Side-chain edits in an antibody Fv against a NifU C-terminal domain protein

The starting design is an antibody Fv modelled with its loops against a largely helical face of the target, the NIF system FeS cluster assembly NifU C-terminal domain-containing protein from Silvanigrellales.

Target sequence: MQNLEQYNAIKGFIDEKISPGVMAHGGEVNVISLENNILTLELSGSCGSCSIQAYTSESISNYILEEFPELDDVIVTDQ

Starting design: VH: QVQLVQSGAEVKKPGASVKVSCKASGYTFTGFDINWMRQAPGQGLEWMGWIDDSNGETTYADKFQGRVTFTLDTSISTAYMELSRLRSDDTAVYYCARPDPREFTRASVYWGQGTLVTVSS VL: DVVMTQSPLSLPVTLGQPASISCRSSQSPVSKRRKINLHWYLQKPGQSPQLLIYLVSNRASGVPDRFSGSGSGTDFTLKISRVEAEDVGVYYCMQLLRGLYTFGQGTKLEIK

Structure prediction before any mutation:
């Protein structure tokens, strides 16, 4: 884990700003890793991968990168 | 349905302060930005800043830094904007607005009806 | 400071004809990101602004498909394929960069 303080800030943002919207779509978001300034998330949901599509993943990634410009990338996976 | 209802029109003298309220209904406060904008008569929209409705964190536009304060009363789902040391060029309609969490963007979707503040001697 | 410049500032259009509004940012909205935080709002006469397009090209809920957005870098365009009477109002582009919002000057669309 690179920086606990950084990780906690990102996790807090996800819990407050991302997770409610994902849950409103019937999904769930989990942090998988934060390594080398790359955040990896997993999205899951009631429709599986088909209800949480590339446009939703792209929007979530953009929102997080906007809030945490020090990150190099945000990768969203369904597995 | 989500609604933002603002306090009524105000008439103030130069040098006074004004406090505009913005009450949310149809949602509880859930950690989303509440933005404040204003629009002088016949002019465009101007962003004043935002407040995080979960933790009270604020960002103020440079033009308003030192004169504007955003606050919250979460017990009544209400945000406030207070602008001090009013001048005649602060005459404007003031708006509160917030995003929709399902869109994963800070772009405001829900807007209050606007509050006219008139500053005249 | 970011400056957003819209063109034209006044846009008289004949009903049923297309319309196009340009927005230029003085700074690129995003240097390392997938989507640019550029949005379009419409303020109809006597109303609060309403979101039309978010993240350059996505239509907000309830917005007719005659509205479209495009662009990249510092140059963005809102198009209306066929102008209707209900489209009258002032159109604003808005950029979010580094937590700060900047509106363009507005483009007033009128039926001539």
């Amino acid at each position: 884990m690179q920086n606990l303080e950084q990780y906690n800030a990102i996790k807090g943002f996800i819990d407050e700003k991302i997770s409610p919207g994902v849950m409103a779509h019937g999904g769930e978001v989990n942090v998988i890793s934060l390594e080398n300034n790359i955040l990896t998330l997993e999205l899951s949901g009631s429709c599986g991968s088909c209800s949480i599509q590339a446009y939703t993943s792209e929007s979530i990634s953009n929102y997080i990168l906007e809030e945490f410009p020090e990150l190099d990338d945000v990768i969203v996976t369904d597995q | 349905q989500v609604q933002l209802v603002q306090s009524g029109a105000e008439v103030k003298k130069p040098g006074a302060s004004v406090k505009v309220s913005c009450k949310a209904s149809g949602y509880t406060f859930t950690g989303f930005d509440i933005n404040w904008m204003r629009q002088a008569p016949g002019q465009g929209l101007e962003w004043m800043g935002w407040i995080d409705d979960s933790n009270g964190e604020t960002t103020y536009a440079d033009k308003f830094q030192g004169r504007v304060t955003f606050t919250l009363d979460t017990s009544i789902s209400t945000a406030y904007m207070e602008l001090s040391r009013l001048r005649s060029d602060d005459t404007a309609v003031y708006y509160c607005a917030r995003p929709d969490p399902r869109e994963f963007t800070r772009a405001s979707v829900y807007w209050g009806q606007g509050t006219l503040v008139t500053v005249s001697s | 400071d970011v400056v957003m410049t819209q063109s034209p500032l006044s846009l008289p259009v004949t009903l049923g004809q297309p319309a196009s509004i340009s927005c230029r940012s003085s700074q690129s909205p995003v240097s390392k990101r997938r989507k640019i935080n550029l949005h379009w709002y419409l303020q109809k006469p006597g109303q609060s602004p309403q979101l039309l397009i978010y993240l350059v090209s996505n239509r907000a809920s309830g917005v007719p498909d005659r509205f479209s957005g495009s662009g990249s870098g510092t140059d963005f365009t809102l198009k209306i394929s066929r102008v209707e009477a209900e489209d009258v109002g002032v159109y604003y582009c808005m950029q979010l960069l580094r937590g700060l919002y900047t509106f363009g000057q507005g483009t007033k669309l009128e039926i001539k």

All structures and binding outcomes here come from computer prediction, not measurement. Binder residues are marked HC (heavy chain) or LC (light chain), and unmarked residues belong to the target. Numbering runs sequentially along each chain.

In CDR-H3, HC F104 sits among target I18, G21, V22, H25, T56, S59 and I60. HC R102 lies against A24 and H25, while HC R106 rests on Y63 and forms a salt bridge with E67. HC D33 and HC D52 pair with K17. From CDR-L1, LC K35 reaches E58 and N62, and LC N37 hydrogen-bonds to E66. Each mutant is made from and compared with the baseline, the best design so far.

1. Problem: What does HC R106->M do in CDR-H3? Solution: It is predicted to be very harmful, and the baseline stays. The arginine lies along target Y63 and pairs with E67, whereas the mutant cannot be placed reliably on the target. Methionine is similarly long and flexible but uncharged, so the missing salt bridge is a likely cause.

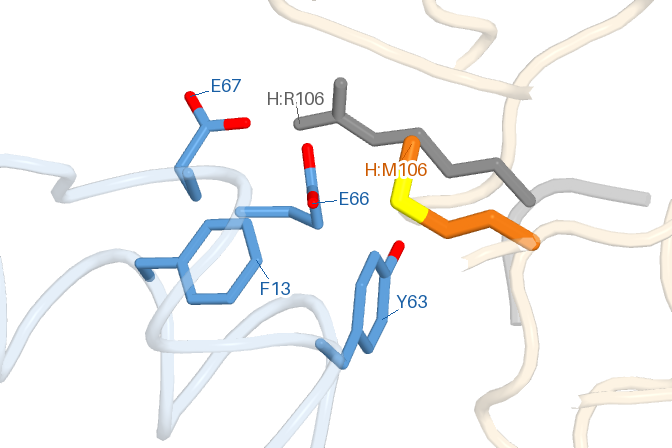
HC R106->M, with the old side chain in gray, the new one in orange and target F13, Y63, E66 and E67 in blue. Dashes in these pictures mark polar contacts in a single prediction; the text follows the consensus of the predictions, so the two can differ.

2. Problem: How does LC K35->Y fare in CDR-L1? Solution: This edit is predicted to be helpful and enters the baseline. The lysine contacts target E58 and N62, with a salt bridge to E58, while the tyrosine only grazes N62. That charge pair appears dispensable, although the contacts do not explain the gain.

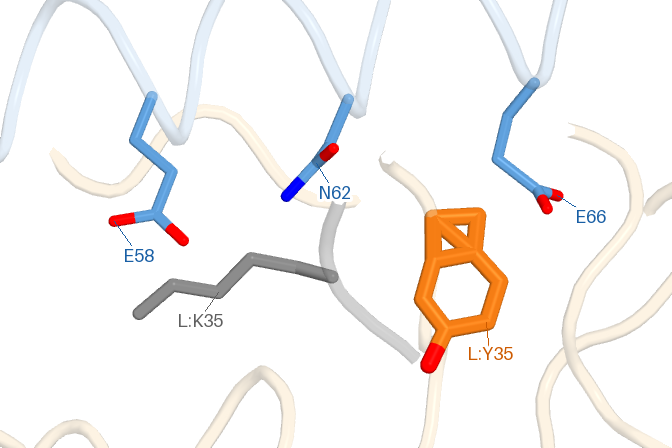
LC K35->Y beside target E58, N62 and E66.

3. Problem: What follows from LC K32->Q in the same loop? Solution: The change is predicted to be harmful and is dropped. The lysine brushes a target loop at P69, L71 and D72, and glutamine keeps no consistent contact. A positive charge near acidic D72 may be useful even without a firm salt bridge.

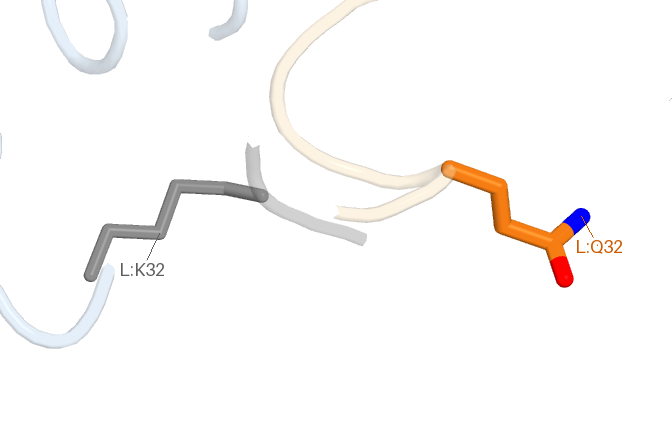
LC K32->Q, with the old binder overlaid on the new pose and no target residue near enough to draw.

4. Problem: Does exchanging one basic residue for another, LC R33->K, matter? Solution: It is predicted to be harmless, with no real change, so the baseline stands. The arginine has no stable partner here, while the lysine meets target D73 in a salt bridge. An added charge pair need not improve a design.

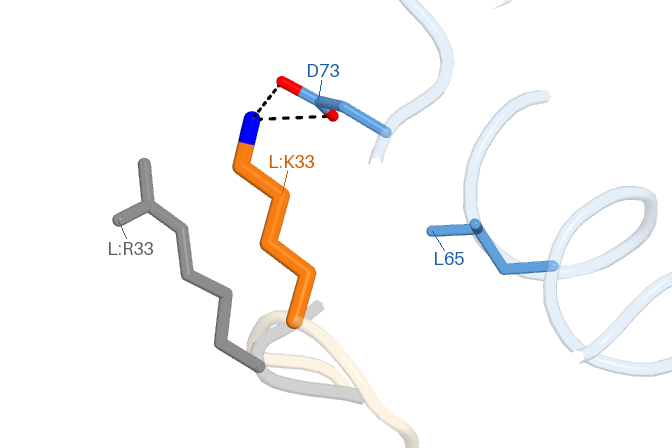
LC R33->K near target L65 and D73.

5. Problem: What is the effect of LC L55->I in CDR-L2? Solution: Predicted to be harmless, it leaves the mutant level with the baseline and is not kept. Leucine rests against target S59, whereas isoleucine lightly touches N62. The exact branching of this hydrophobic side chain seems to matter little.

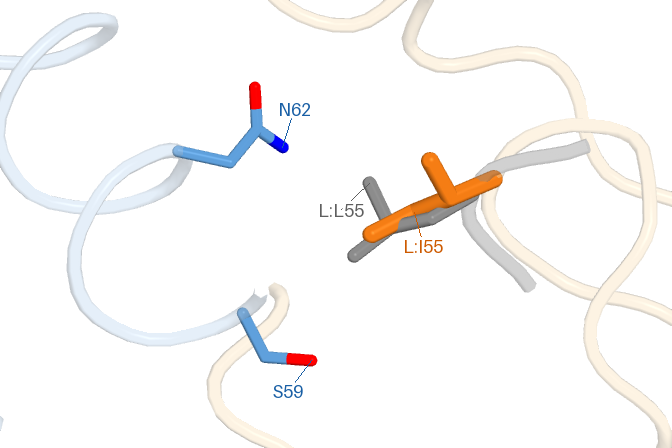
LC L55->I with target S59 and N62.

6. Problem: How does an aromatic ring do in HC R106->Y? Solution: The edit is predicted to be severely harmful and is discarded. Arginine's contacts with target Y63 and E67 give way to a complex with no dependable pose. Tyrosine could in principle stack on Y63, but like methionine it offers E67 no positive charge.

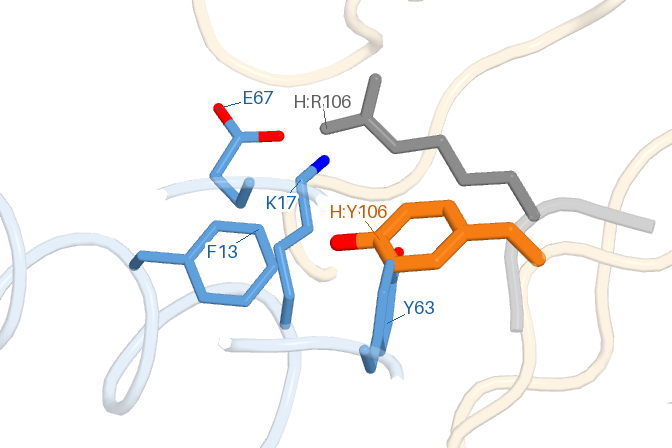
HC R106->Y overlaid on the earlier design's pose, with target F13, K17, Y63 and E67.

7. Problem: What happens with HC R102->K in CDR-H3? Solution: This swap is predicted to be harmless but no better, and the baseline is unchanged. Both residues lie against target A24 and H25 and make a backbone hydrogen bond to H25. These contacts apparently do not need arginine's guanidinium tip.

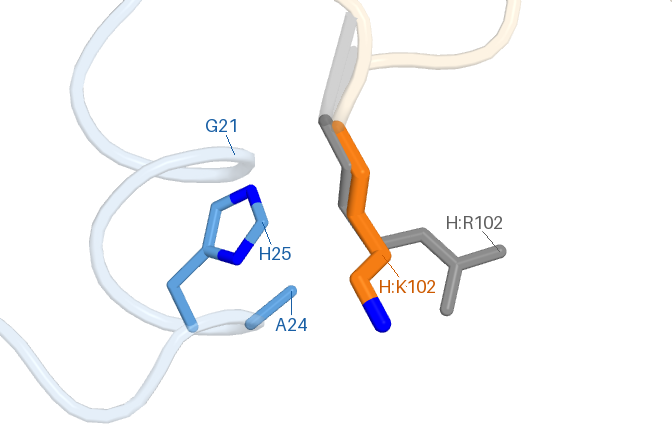
HC R102->K next to target G21, A24 and H25.

8. Problem: How does CDR-H3 respond to HC T105->P? Solution: Proline is predicted to be very harmful and is not adopted. The threonine only skims target Y63, yet the mutant has no trustworthy placement. Proline restricts the backbone and removes its amide hydrogen, which may distort the loop between HC F104 and HC R106.

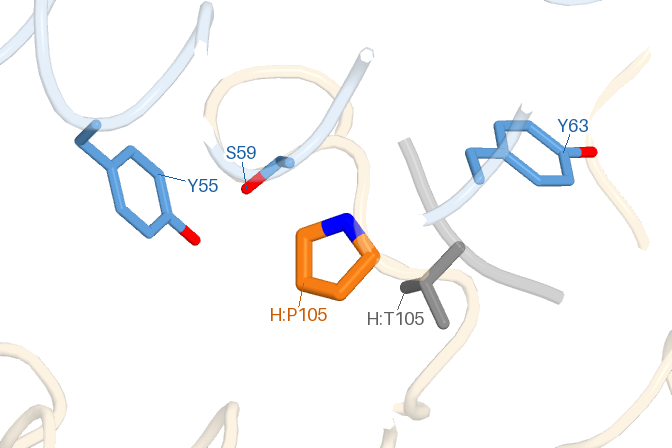
HC T105->P with target Y55, S59 and Y63.

9. Problem: What comes of combining HC D52->S / HC F104->S / LC N37->D? Solution: The set is predicted to be severely harmful, so the baseline holds. Beforehand, HC D52 pairs with target K17, HC F104 fills the pocket around I18, V22 and I60, and LC N37 hydrogen-bonds to E66. Afterwards no convincing pose emerges. Losing a charge pair, emptying a hydrophobic pocket and placing an acid near E66 could each contribute, and this mutant cannot separate them.

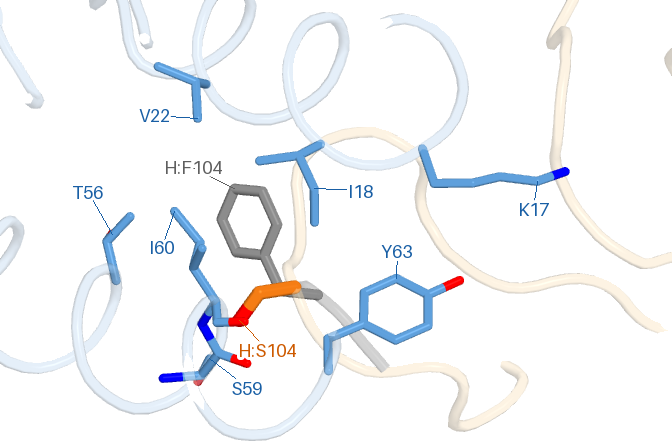
HC F104->S overlaid on the earlier design's pose, among target K17, I18, V22, T56, S59, I60 and Y63.

10. Problem: Where does HC E103->L in CDR-H3 leave the design? Solution: It is predicted to be helpful, and the mutant becomes the baseline. The glutamate just reaches target S59, and the leucine has no lasting target contact. New packing appears elsewhere: HC P101 meets P20, and both HC F104 and LC Y35 meet Y63. The benefit may be indirect, through a better-seated loop or less negative charge facing an acidic target.

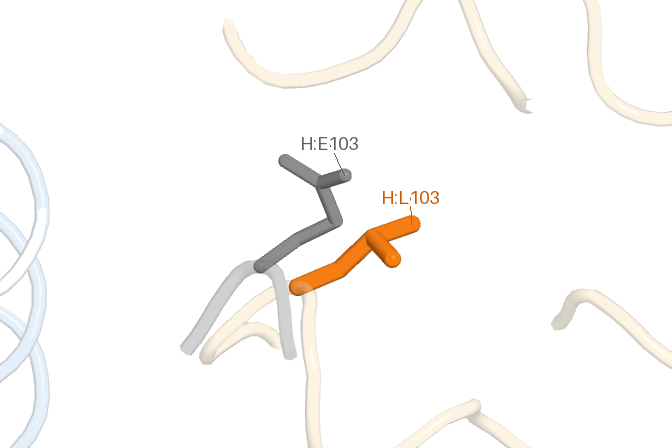
HC E103->L, with no target residue close enough to show.

11. Problem: What does HC T30->N change in CDR-H1? Solution: The edit is predicted to be harmless, roughly a tie, and is not carried forward. In the current baseline the threonine hydrogen-bonds to target E16, while asparagine makes no persistent contact. That bond seems to contribute little.

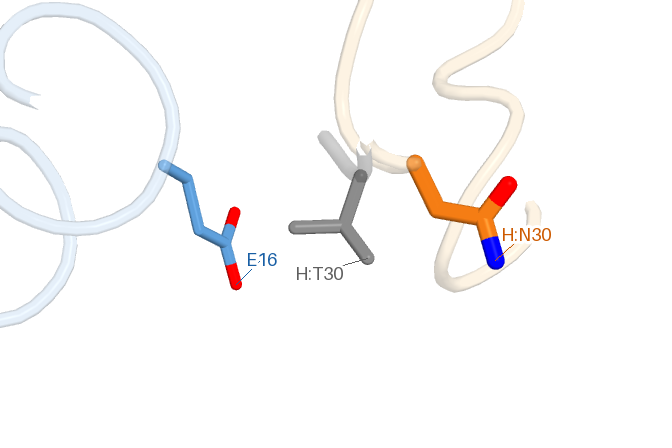
HC T30->N near target E16.

12. Problem: How do LC R33->Y / LC Y35->L / LC Y101->Q fare together? Solution: The combination is predicted to be helpful, and all three edits join the baseline. LC R33, which by now touches target L65, pairs with D73 and bonds to the V74 backbone, gives way to a tyrosine lying on L65 and E66. LC Y35, against N62, Y63 and E66, becomes a leucine nestled among Y55, E58, S59 and N62, with a backbone hydrogen bond to N62. LC position 101, in CDR-L3, has no regular target contact either way. Meanwhile LC R34 picks up the D73 salt bridge, packing against S61 and a backbone hydrogen bond to N62, and HC P101 leaves P20. CDR-L1 seems to fit the helix better, but no single edit can take the credit.

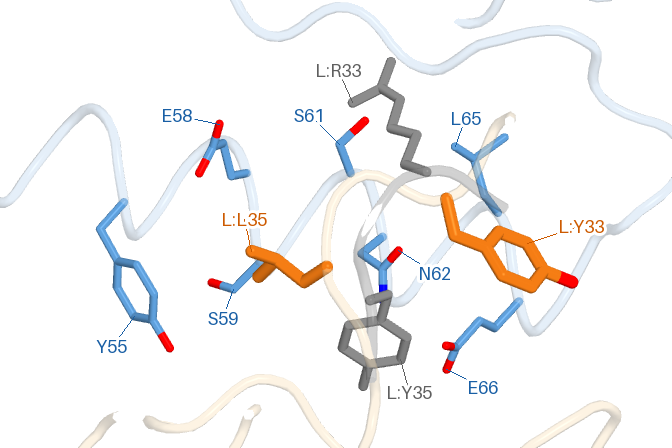
LC R33->Y / LC Y35->L along target Y55, E58, S59, S61, N62, L65 and E66.

13. Problem: What does HC R106->M do on this baseline? Solution: It is again predicted to be very harmful, and arginine stays. This time the mutant has a pose, in which methionine keeps the contact with target Y63 but lacks the salt bridge to E67. That strengthens the inference that packing alone is insufficient here.

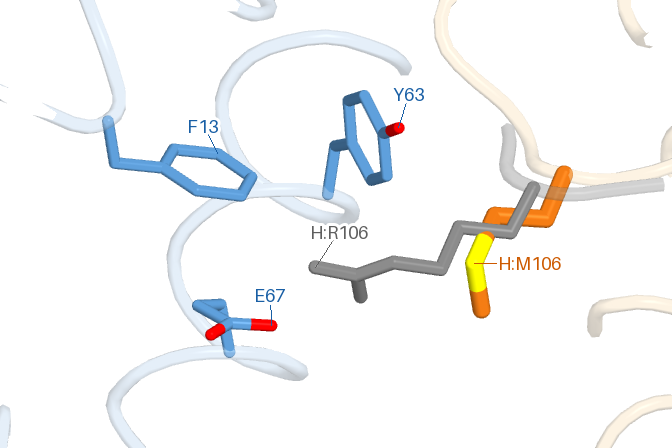
HC R106->M with target F13, Y63 and E67.

14. Problem: How does the pocket take a larger ring, HC F104->W? Solution: Tryptophan is predicted to be highly harmful and is set aside. It touches the same target residues as phenylalanine and adds a hydrogen bond to the I18 backbone. However, HC R102 loses its backbone bond to H25, and LC L35 loses its packing against N62. The extra bulk may push other parts of the interface out of place.

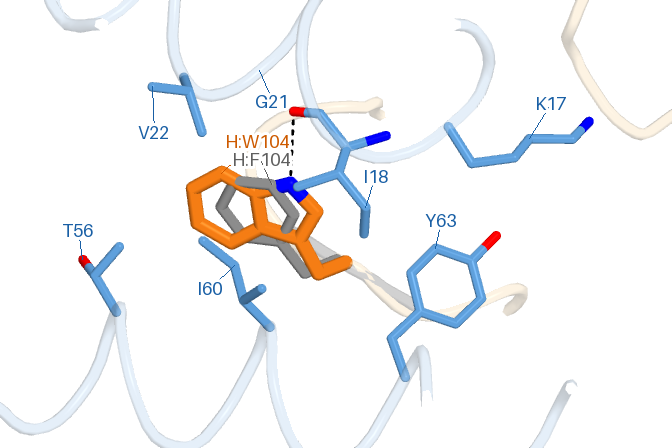
HC F104->W among target K17, I18, G21, V22, T56, I60 and Y63.

15. Problem: What results from HC D52->S / HC F104->Y / LC R34->T? Solution: Together they are predicted to be harmful, leaving the baseline in place. HC S52 offers target K17 a hydrogen bond instead of a salt bridge. HC Y104 stays in the pocket and bonds to the V22 backbone but no longer lies against G21 or H25. LC T34 keeps the backbone bond to N62 and engages E58, giving up S61, D73 and V74. Elsewhere, HC D33 gains packing with K17 and HC R102 with G21, but HC R102 loses its bond to H25 and HC D53 approaches the like-charged E16. Poorer charge pairing is a plausible cause, though the blame cannot be assigned to one edit.

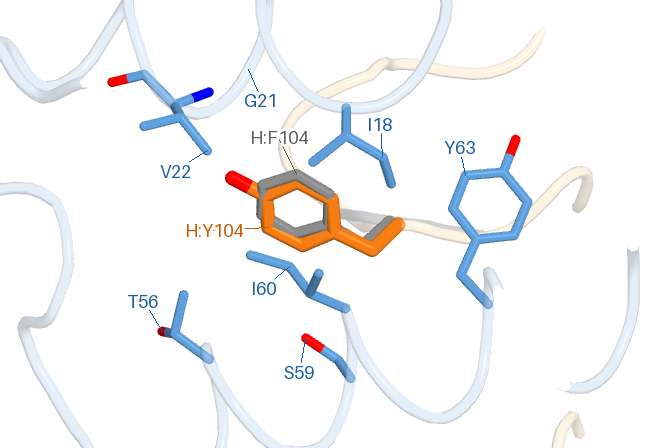
HC F104->Y among target I18, G21, V22, T56, S59, I60 and Y63.

16. Problem: What about LC N37->R, opposite target E66? Solution: The edit is predicted to be very harmful and is rejected. Asparagine's hydrogen bond to E66 becomes a salt bridge with added packing, while LC R34 stops packing against S61. These contacts hardly explain so large a drop, though a long side chain may crowd a spot that suits a short one.

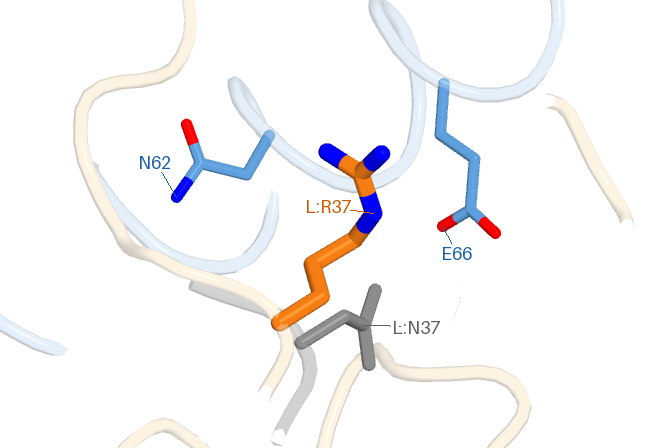
LC N37->R facing target N62 and E66.

17. Problem: Does LC Y33->H make a difference? Solution: Histidine is predicted to be harmless, about even with the baseline, which keeps its tyrosine. Either ring lies on target L65 and E66, suggesting that this contact does not depend on the tyrosine hydroxyl.

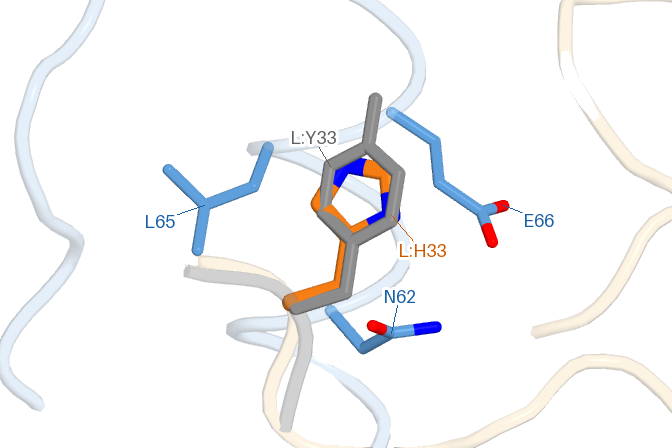
LC Y33->H beside target N62, L65 and E66.

18. Problem: How does the design respond to HC G31->N / HC S54->K / LC R34->M? Solution: This group is predicted to be harmful and is not retained. HC N31, like the glycine, only brushes target E16 and K17. HC K54 settles against E16, where the serine has only glancing contact. LC M34 rests on E58 and forfeits arginine's links to S61, N62, D73 and V74. That lost polar network is the likeliest cause, as it also breaks up in mutant 15, but neither mutant isolates it.

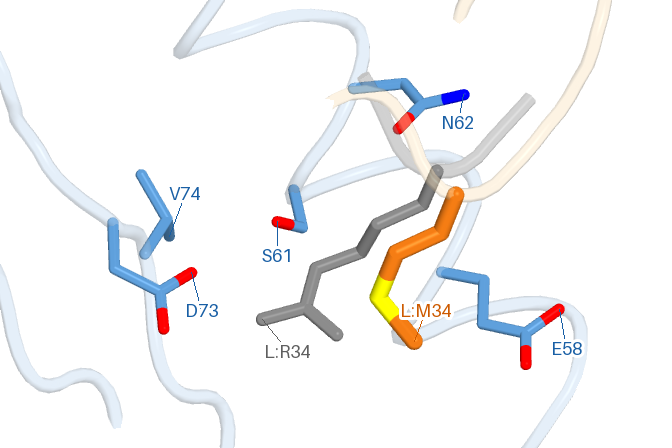
LC R34->M with target E58, S61, N62, D73 and V74.

The best design overall is mutant 12, which is predicted to be far better than the start and has a confidently modelled interface. Relative to the start it carries HC E103->L / LC R33->Y / LC K35->L / LC Y101->Q.

Final design: VH: QVQLVQSGAEVKKPGASVKVSCKASGYTFTGFDINWMRQAPGQGLEWMGWIDDSNGETTYADKFQGRVTFTLDTSISTAYMELSRLRSDDTAVYYCARPDPRLFTRASVYWGQGTLVTVSS VL: DVVMTQSPLSLPVTLGQPASISCRSSQSPVSKYRLINLHWYLQKPGQSPQLLIYLVSNRASGVPDRFSGSGSGTDFTLKISRVEAEDVGVYYCMQLLRGLQTFGQGTKLEIK

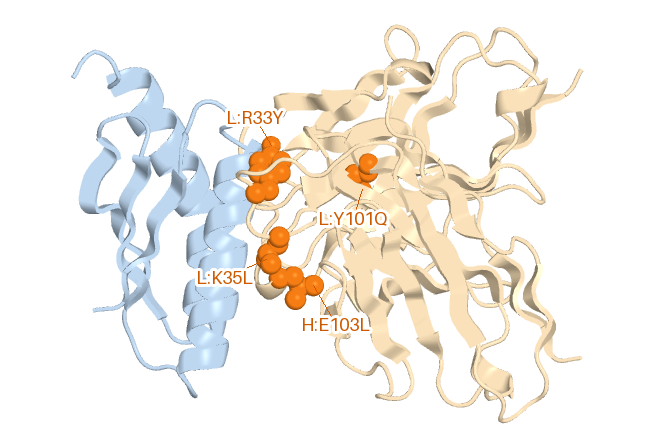
The whole final complex, with the target in pale blue, the binder in pale orange and side chains that differ from the start as orange spheres.

Against this target, the predictions favor a CDR-H3 with phenylalanine at HC 104, filling the pocket around I18, V22, I60 and Y63, and arginine at HC 106, lying on Y63 and pairing with E67. Leucine is preferred to glutamate at HC 103. The acids HC D33 and HC D52 meet K17, though their separate value is untested.

In CDR-L1, the predictions favor lysine at LC 32 near the target loop at P69 and L71, and a short, neutral hydrogen-bonding asparagine at LC 37 for E66. Evidence from combined edits also supports a ring at LC 33 over L65, arginine at LC 34 reaching D73, and leucine at LC 35 against the helix, where tyrosine alone also outdoes lysine. HC 30, HC 102, LC 33 and LC 55 tolerate similar side chains.

The predictions argue against removing the charge at HC 106, putting proline at HC 105, or enlarging HC 104 to tryptophan or LC 37 to arginine, even when the bigger residue offers a new hydrogen bond or salt bridge.